# A nanobody against a phage major tail protein

How do you grip a surface that mixes hydrophobic side chains, carboxylates and exposed backbone? Covering the greasy parts pays, but any polar group stripped of water needs a new partner. That is the problem posed by this site on the major tail protein of an uncultured Caudovirales phage.

Here is the target: MSVICGAIASNILISCDTPMQGGTRDRAVIFNFDDISSLVFDAVNINTVEDIVLAAGKLAYQIDGKNNSIAPKASMVKVGFNNMFDHSVMMKGFDISPEIKEQLNSMKDGRFVIITENYFKGVAGNASFEIYGLTTGLEMSVLERDPNNADTQGAFDFTFTTINNKEPRLPNSLFITSYAASKAVVDSLL

And here is our starting nanobody: QVQLVESGGGLVQAGGSLRLSCAASRRDPSLSQMAWFRQAPGKEREFVAKILWRKGRPTYGDSVKGRFTISRDNAEYLVYLQMDSLKPEDTAVYYCAAFLVRREGGRIVYNVYWGQGTQVTVSS

Predicted starting complex, target first:
């Protein structure tokens, strides 16, 4: 059995100066997985992404939500002999217009990457932005609407998950130098 | 598979300069960035400098900022490390690394390739 992996190499500490804070902002940025032209990883820690470059003429789009309507999640799952990760982002749509329906219809067969923003900033903002589905893409796994559901007020419920291709790592942090610089990278995609 | 060959290492007196080179064995359009790392005996490998391949933007480790300059020849797939104002603390084996980001089987895959290293020794 190889000992190349499965080791701990540093302390896992609790910071009194930056206590954990749960929750995500009600804003996400989504783009087509196939539109990624380049990625820049931190040279030391590949869990950190410094930049995402989309192909010429391609943009990311913003999804706004309310009342914790954007719920990202990552779970370890076993795939054969490997431990992999499901990435998932659950959302609620607040508009049932023909324009929104057309968009959802076009998305049902696509693959996407979603960037979320945590309320918890971490050190200098290094925990603020997380990227879901970066290397395998997220696919729409749930798209439903029940007009009579009081809990959703008749809104669309939809979920993006790593259905067919699990991710090898936890969701990457998007971070370069500071919260402001990292936010500028995210905003540059729009 | 990409092979990297470093050159330019050697012995130099404190305050002197050296220029390291690294050549990639093939041109790979998935090359995202190249970097230099170093490792002194008994120490962990330390980040020295990196350069974004397409944009040419450099980044430096704190211990070398202001003294070292990374550059590249985009057309020839060469990366350089100009080391000025060398100190005995800079003595190490210097490794070139290439970071490739490409699509395989519907996924984005990234790989890091390492050179064999070149010794730099700075005498007092």
């Amino acid at each position: 059995m190889s000992v190349i992996c499965g080791a701990i190499a540093s302390n896992i500490l609790i910071s009194c100066d930056t206590p954990m804070q749960g929750g995500t902002r009600d804003r996400a940025v989504i783009f087509n997985f196939d539109d990624i032209s380049s990625l820049v990883f931190d040279a030391v820690n590949i869990n950190t992404v410094e930049d995402i470059v989309l192909a010429a003429g391609k943009l990311a789009y913003q999804i706004d939500g309310k009342n914790n309507s954007i719920a990202p999640k990552a779970s370890m799952v076993k795939v054969g002999f490997n431990n992999m990760f499901d990435h998932s982002v659950m959302m609620k749509g607040f508009d049932i217009s023909p324009e929104i329906k057309e968009q959802l219809n076009s998305m049902k067969d696509g693959r996407f990457v979603i960037i979320t923003e945590n309320y918890f900033k971490g050190v200098a903002g290094n925990a603020s932005f997380e990227i879901y589905g970066l290397t395998t893409g997220l696919e729409m796994s749930v798209l439903e609407r029940d007009p009579n559901n009081a809990d959703t007020q008749g809104a669309f419920d939809f979920t993006f998950t790593t259905i067919n291709n699990k991710e090898p790592r936890l969701p990457n942090s998007l971070f370069i130098t500071s919260y402001a610089a990292s936010k500028a990278v995210v905003d540059s995609l729009l | 598979q990409v092979q990297l060959v470093e050159s330019g290492g050697g012995l130099v007196q404190a305050g002197g300069s050296l220029r390291l080179s690294c050549a990639a064995s093939r041109r790979d359009p998935s090359l995202s960035q190249m970097a230099w790392f170093r490792q002194a005996p008994g120490k962990e490998r330390e980040f020295v400098a990196k350069i974004l391949w397409r944009k040419g933007r450099p980044t430096y480790g704190d211990s070398v900022k202001g003294r070292f300059t990374i550059s590249r020849d985009n057309a020839e797939y060469l990366v350089y490390l100009q080391m000025d104002s060398l100190k005995p603390e800079d003595t190490a084996v210097y490794y070139c690394a290439a970071f490739l980001v490409r699509r395989e089987g519907g996924r984005i895959v990234y790989n890091v390739y390492w050179g064999q290293g070149t010794q730099v020794t700075v005498s007092s």

Numbering is sequential along each chain, without an antibody scheme. Every structure and binding outcome here is computed; nothing has been measured.

## CDR3 and the pocket around target Phe33

We begin with Arg103Leu/Tyr110Phe, and predicted recognition of the target is far poorer. In the starting design, Arg103 forms a salt bridge with target Asp34 and hydrogen-bonds to the backbone of target Phe33 and Ile36. Tyr110 rests against target Phe41, Ile46, Thr135 and Arg169. Leucine cannot make those polar bonds, a plausible cost, but the variant has no reliable pose to inspect.

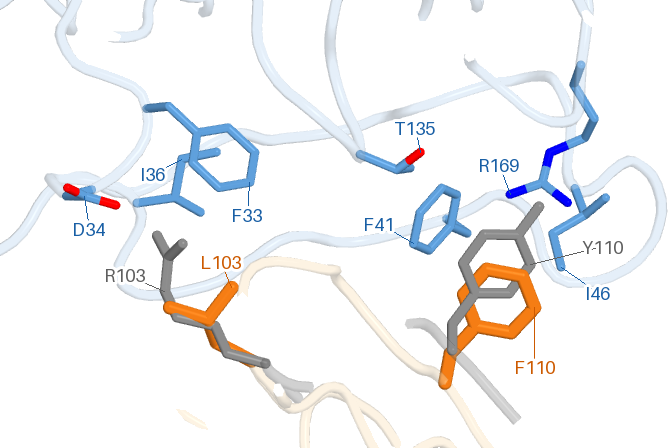
Arg103Leu/Tyr110Phe near target Phe33, Asp34, Phe41 and Ile46, with old side chains gray, new ones orange and target residues blue. Here and below, any dashes link polar atoms that lie close in one sampled model; some don't hold up in repeat predictions, and the text doesn't count them.

Next, Ser32Arg/Arg103Tyr/Gly106Thr/Tyr110Arg is predicted to reduce affinity sharply. Again the model cannot place the binder with confidence. Ser32, in CDR1, had bonded to the backbone of target Leu39, and the backbone of Gly106 to target Arg111. Enlarging them, removing Arg103 or putting charge into the greasy surroundings of position 110 could each hurt.

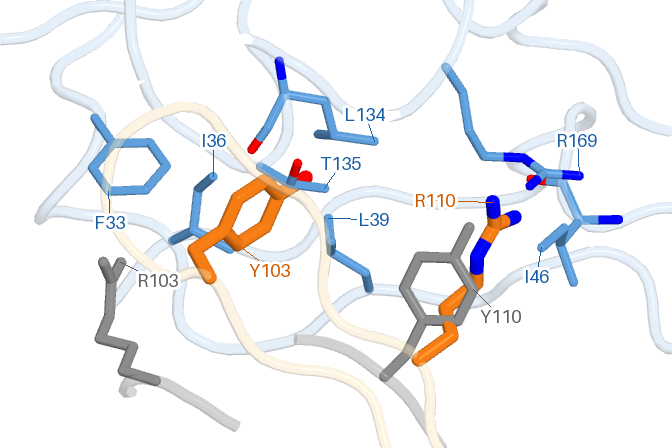
Arg103Tyr and Tyr110Arg laid onto the earlier pose, near target Phe33, Ile36, Ile46 and Arg169.

With Phe99Trp/Ile108Val, the binder is expected to outbind the running best, still our starting design. The larger Trp99 keeps target Ala43 and reaches Phe41. Val108 gives up target Ile36 but holds Phe33 and its backbone bond to Thr135. The extra aromatic surface may explain the gain, though neither substitution is tested alone. We carry both forward.

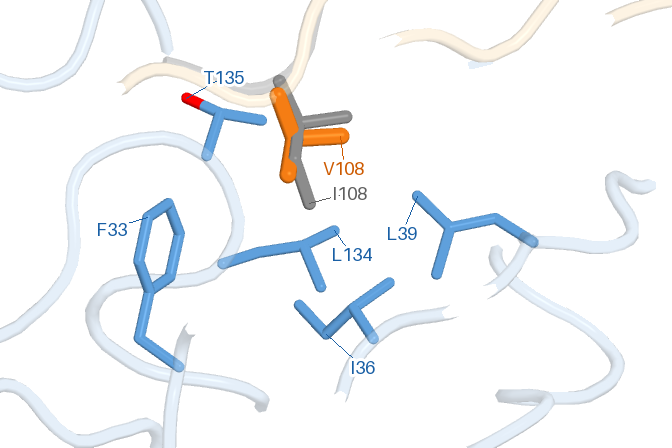
Ile108Val beside target Phe33, Ile36 and Thr135.

In the Arg57Gln/Arg107Ile/Val108Ile/Tyr110Leu variant, modelled recognition is better. Restoring Ile108 recovers target Ile36 and adds Leu39. Ile107 lies against target Thr136 and Asn165 without arginine's hydrogen bonds, while Leu110 keeps just Phe41 and Ile46. Position 57, in CDR2, goes from grazing target Ile176 to no lasting contact. Aliphatic packing seems to suit this region, although Trp99 loses target Phe41. This becomes the running best.

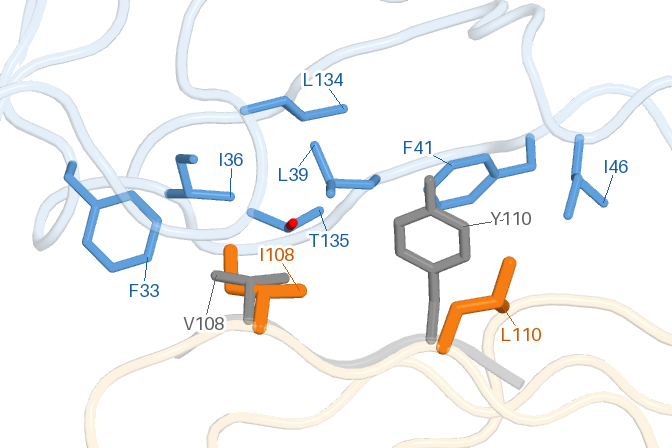
Val108Ile and Tyr110Leu among target Phe33, Ile36, Leu39, Phe41 and Ile46.

Trp99Phe/Leu100Val/Arg103Ile/Ile107Arg is predicted to weaken binding greatly. Phe99 still meets target Ala43, position 100 stays off the interface, and Arg107 bonds to target Asn165. But Ile103 loses hold of the target, and binder Lys50 drops its bond to the backbone of target Phe41. Those polar losses are the likeliest cause.

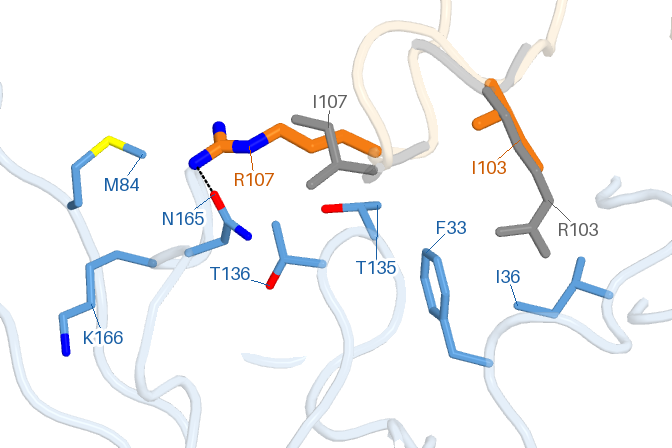
Arg103Ile and Ile107Arg near target Phe33, Ile36, Thr136 and Asn165.

## CDR1, CDR2 and the strand around target Val40

With Leu52Phe, the binder should, by prediction, outbind the running best. Leucine touched only target Val40; the ring also reaches Asp51. Around it, binder Gln33 settles against Val40 and binder Arg54 hydrogen-bonds to target Ser37. A broad, flat side chain apparently seats this edge better. The substitution stands alone, so it earns the credit, and we keep it.

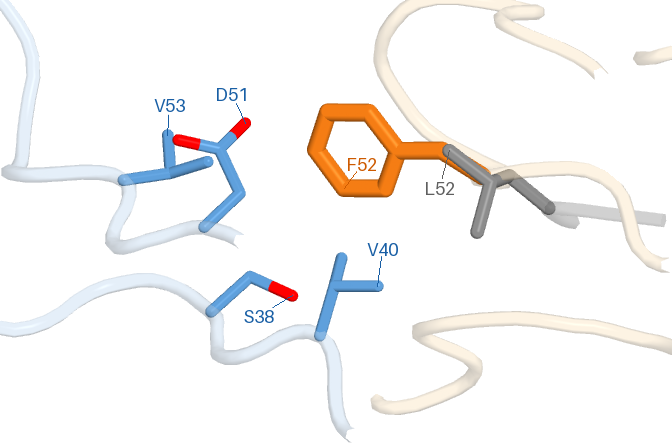
Leu52Phe beside target Ser38, Val40 and Asp51.

For Ser32Asn/Gly106Asp/Ile107Asn/Leu110Lys, computed recognition is much poorer, and no dependable pose emerges. Leu110 had nestled against target Phe41 and Ile46, where a lysine would probably pay to bury its charge. The other substitutions may contribute too.

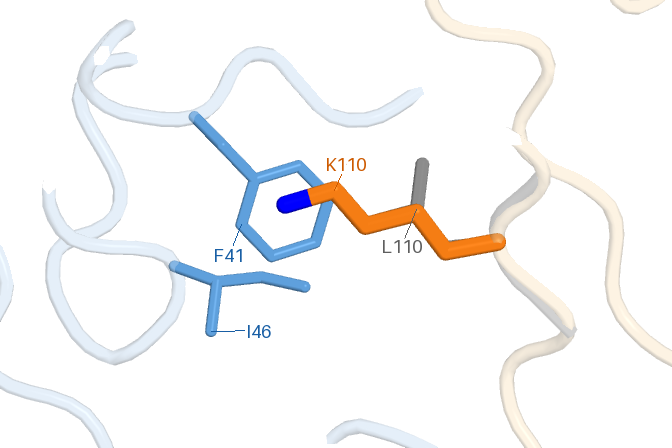
Leu110Lys laid onto the earlier pose, beside target Phe41 and Ile46.

Lys50Glu/Arg103Met is predicted to reduce affinity. Binder Lys50, in CDR2, had paired with target Glu50 and bonded to the Phe41 backbone; now like charges face each other. Met103 touches target Phe33 but forfeits the Asp34 salt bridge and the backbone bonds. Extra packing elsewhere apparently cannot compensate.

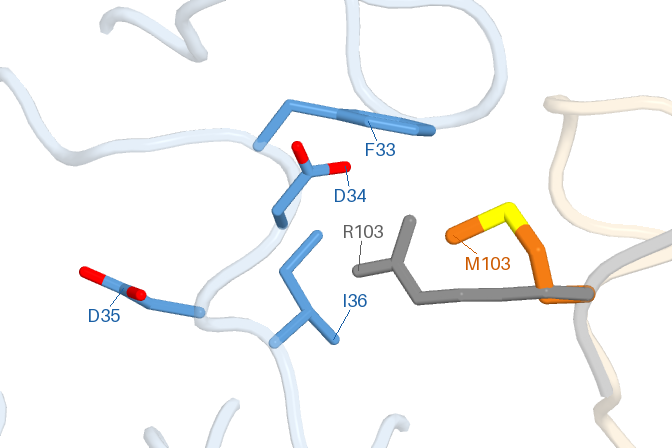
Arg103Met near target Phe33, Asp34 and Ile36.

A binder carrying Gln33Asn/Gly106Ser is expected to fall far below the running best. Binder Gln33, in CDR1, lay along target Val40 and Phe41 and bonded to the latter's backbone. Asparagine, one methylene shorter, only brushes them. Ser106 keeps its bond to target Arg111 and adds one to Asn165, so lost reach is the natural suspect, though replacing glycine could also strain the loop.

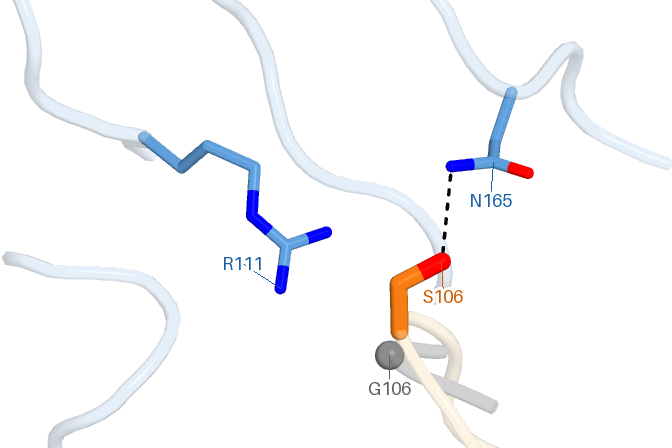
Gly106Ser beside target Arg111 and Asn165.

In the Ser32Thr/Lys50Arg/Trp99Tyr/Gly106Ala variant, predicted recognition is poorer. Thr32 loses the backbone bond to target Leu39. Arg50 keeps the salt bridge to target Glu50 but loses the Phe41 backbone, and binder Arg54 lets go of target Ser37. Tyr99 gains a bond to the target Ala43 backbone, and Ala106 still holds Arg111. Even conservative swaps seem to upset the geometry along this strand.

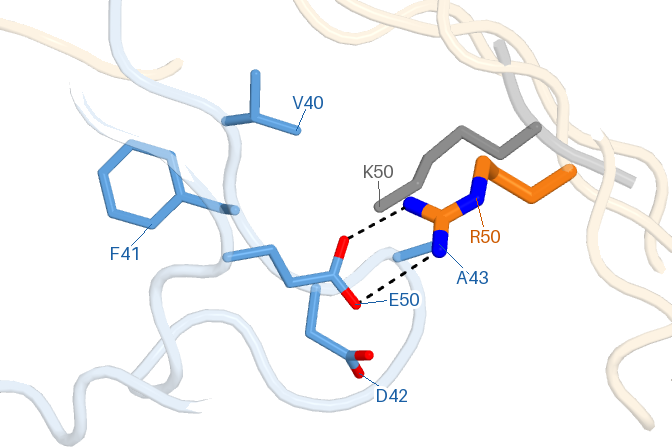
Lys50Arg near target Phe41, Ala43 and Glu50.

Phe52Leu/Ile107Arg, which restores two starting residues, is predicted to lower affinity. Leu52 loses target Asp51, and the contacts of binder Gln33 with Val40 and Arg54 with Ser37 go too, mirroring the Leu52Phe step. Arg107 keeps target Thr136 but not Asn165, which may add to the cost.

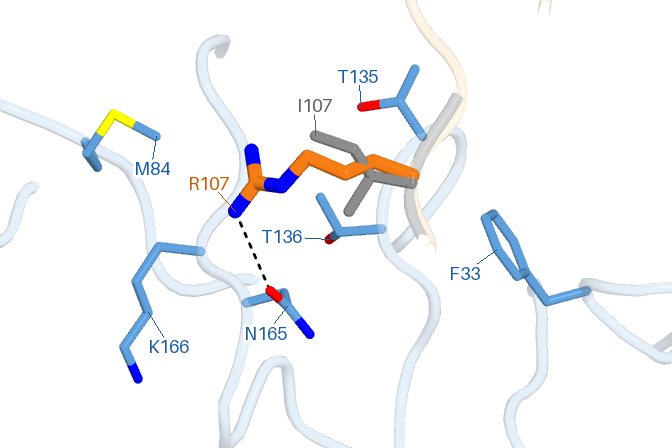
Ile107Arg near target Thr135, Thr136 and Asn165.

## The polar rim around target Asp34, Ser37 and Asp51

With Arg103Tyr alone, the modelled binder falls well short of the running best. Tyrosine still lies against target Phe33 and Asp34, and even hydrogen-bonds to Asp34. What disappears is the salt bridge, along with the bonds to the target backbone. The spot evidently favors a long, positive hydrogen-bond donor, even with target Arg111 nearby.

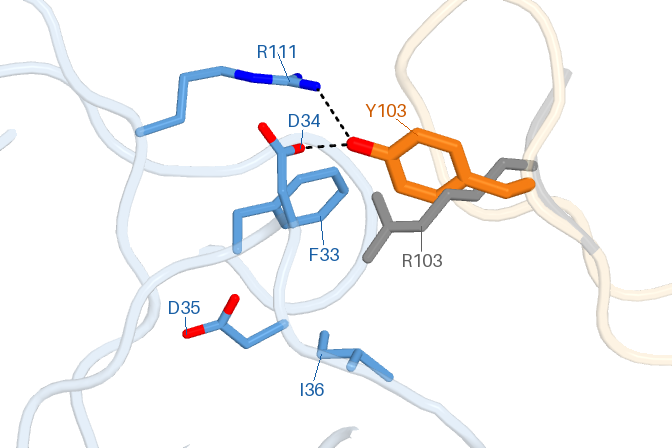
Arg103Tyr among target Phe33, Asp34, Ile36 and Arg111.

For Phe52Lys/Arg54Ser/Lys55Tyr/Ile107Asn, predicted recognition is weaker. Lys52 touches only target Val40. Ser54 gives up target Ser37 and Ser38, and Tyr55 loses lysine's salt bridge to target Asp51. Asn107 gains hydrogen bonds to target Arg111 and Asn165, but these seem too little to offset a loosened CDR2.

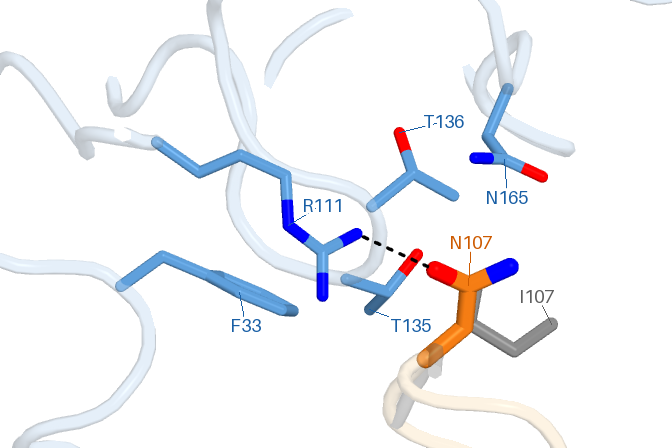
Ile107Asn near target Arg111, Thr136 and Asn165.

Phe52Leu/Arg103Ile/Ile107Arg/Leu110Asp is predicted to cut affinity steeply. With no trustworthy pose, we can only reason from what is removed: the ring over target Val40, the charge partner of Asp34, and aliphatic contact with Asn165. A carboxylate also replaces the leucine beside target Phe41 and Ile46, probably an expensive place for charge.

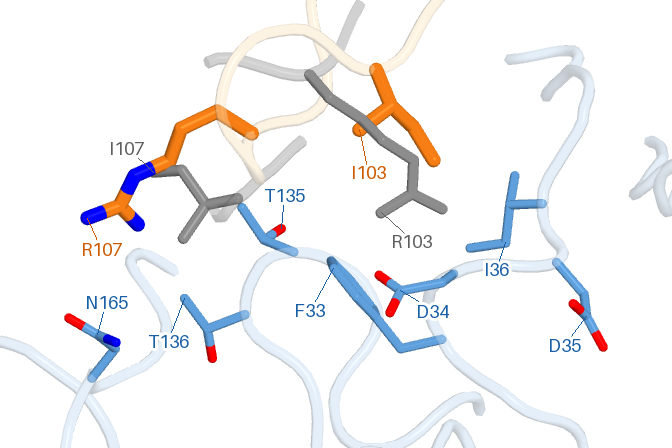
Arg103Ile and Ile107Arg near target Phe33, Asp34, Thr136 and Asn165.

Given Phe52Tyr/Arg54Glu/Arg103Leu/Leu110Ile, the binder is expected to underperform the running best. Tyr52 keeps target Val40 but not Asp51, Glu54 loses the bonds to target Ser37, and Leu103 merely skims target Phe33. Ile110 preserves leucine's contacts, so the arginines look like the main losses. The contacts don't explain why this costs less than Arg103Tyr alone.

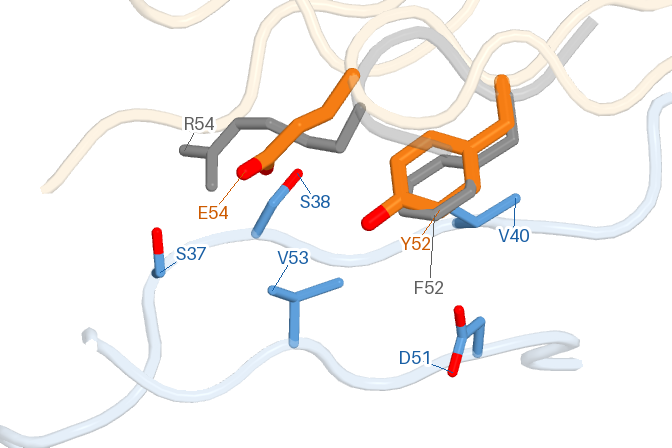
Phe52Tyr and Arg54Glu near target Ser37, Ser38, Val40 and Asp51.

In the Ser32Asn variant, computed recognition is poorer. Asparagine keeps the bond to the target Leu39 backbone, but its neighbours shift. Binder Gln33 leaves target Val40, Lys55 loses Asp51, and Arg54 trades the Ser37 backbone for Ser38. Since threonine also fits badly here, serine's small size may be what matters.

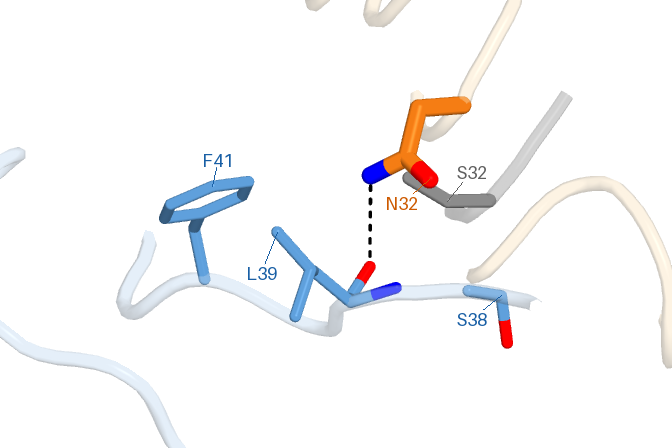
Ser32Asn beside target Ser38, Leu39 and Phe41.

Gln33Phe/Phe52Tyr/Arg103Leu/Gly106Ser is predicted to reduce affinity markedly, and the model finds no convincing pose. Phe33 on the binder cannot donate glutamine's bond to the target Phe41 backbone, nor can Leu103 pair with target Asp34. Those are plausible causes, but we cannot separate the substitutions.

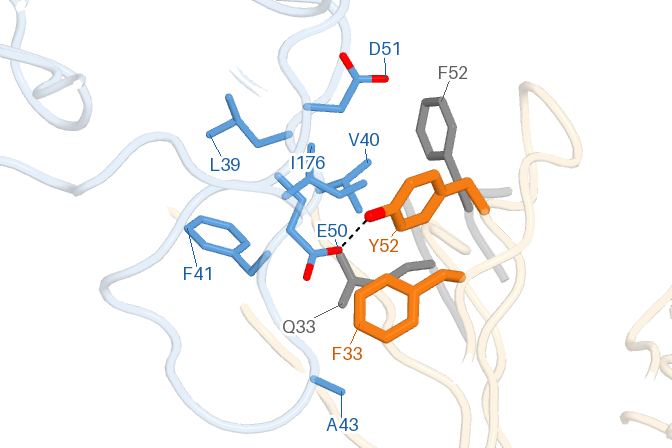
Gln33Phe and Phe52Tyr near target Val40, Phe41, Glu50 and Asp51.

## The whole interface

The overall best is the design from the Leu52Phe step, carrying Leu52Phe/Arg57Gln/Phe99Trp/Arg107Ile/Tyr110Leu. It is predicted to bind far better than the start, with a confidently modelled interface.

Its sequence is: QVQLVESGGGLVQAGGSLRLSCAASRRDPSLSQMAWFRQAPGKEREFVAKIFWRKGQPTYGDSVKGRFTISRDNAEYLVYLQMDSLKPEDTAVYYCAAWLVRREGGIIVLNVYWGQGTQVTVSS

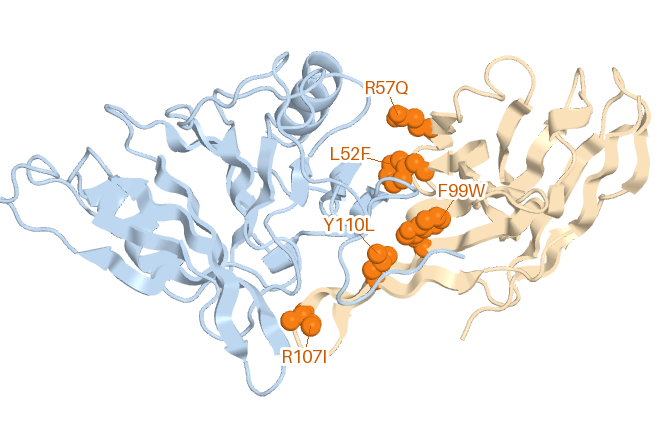
The final complex, target pale blue and binder pale orange, with side chains that differ from the start as orange spheres.

So what does this target want? The predictions favor well-placed hydrogen-bond donors along its exposed backbone: a small Ser32 at target Leu39, and Gln33 and Lys50 at target Phe41. They favor positive partners for its acids, with Arg103 at target Asp34, Lys50 at Glu50 and Lys55 at Asp51, plus Arg54 at Ser37.

Between those anchors, they favor hydrophobic side chains: Phe52 over target Val40, Trp99 and the framework phenylalanines at Ala43, Ile108 against Phe33, Ile36 and Leu39, Leu110 against Phe41 and Ile46, and Ile107 against Thr136. Gly106 is best left in place, since no variant replacing it improves.

The clearest single-substitution evidence is for Ser32, Phe52 and Arg103; the rest is inferred from combinations. On these predictions, avoid charge at binder position 110, acids facing the target's acids, and any swap that sacrifices a hydrogen bond to the exposed strand.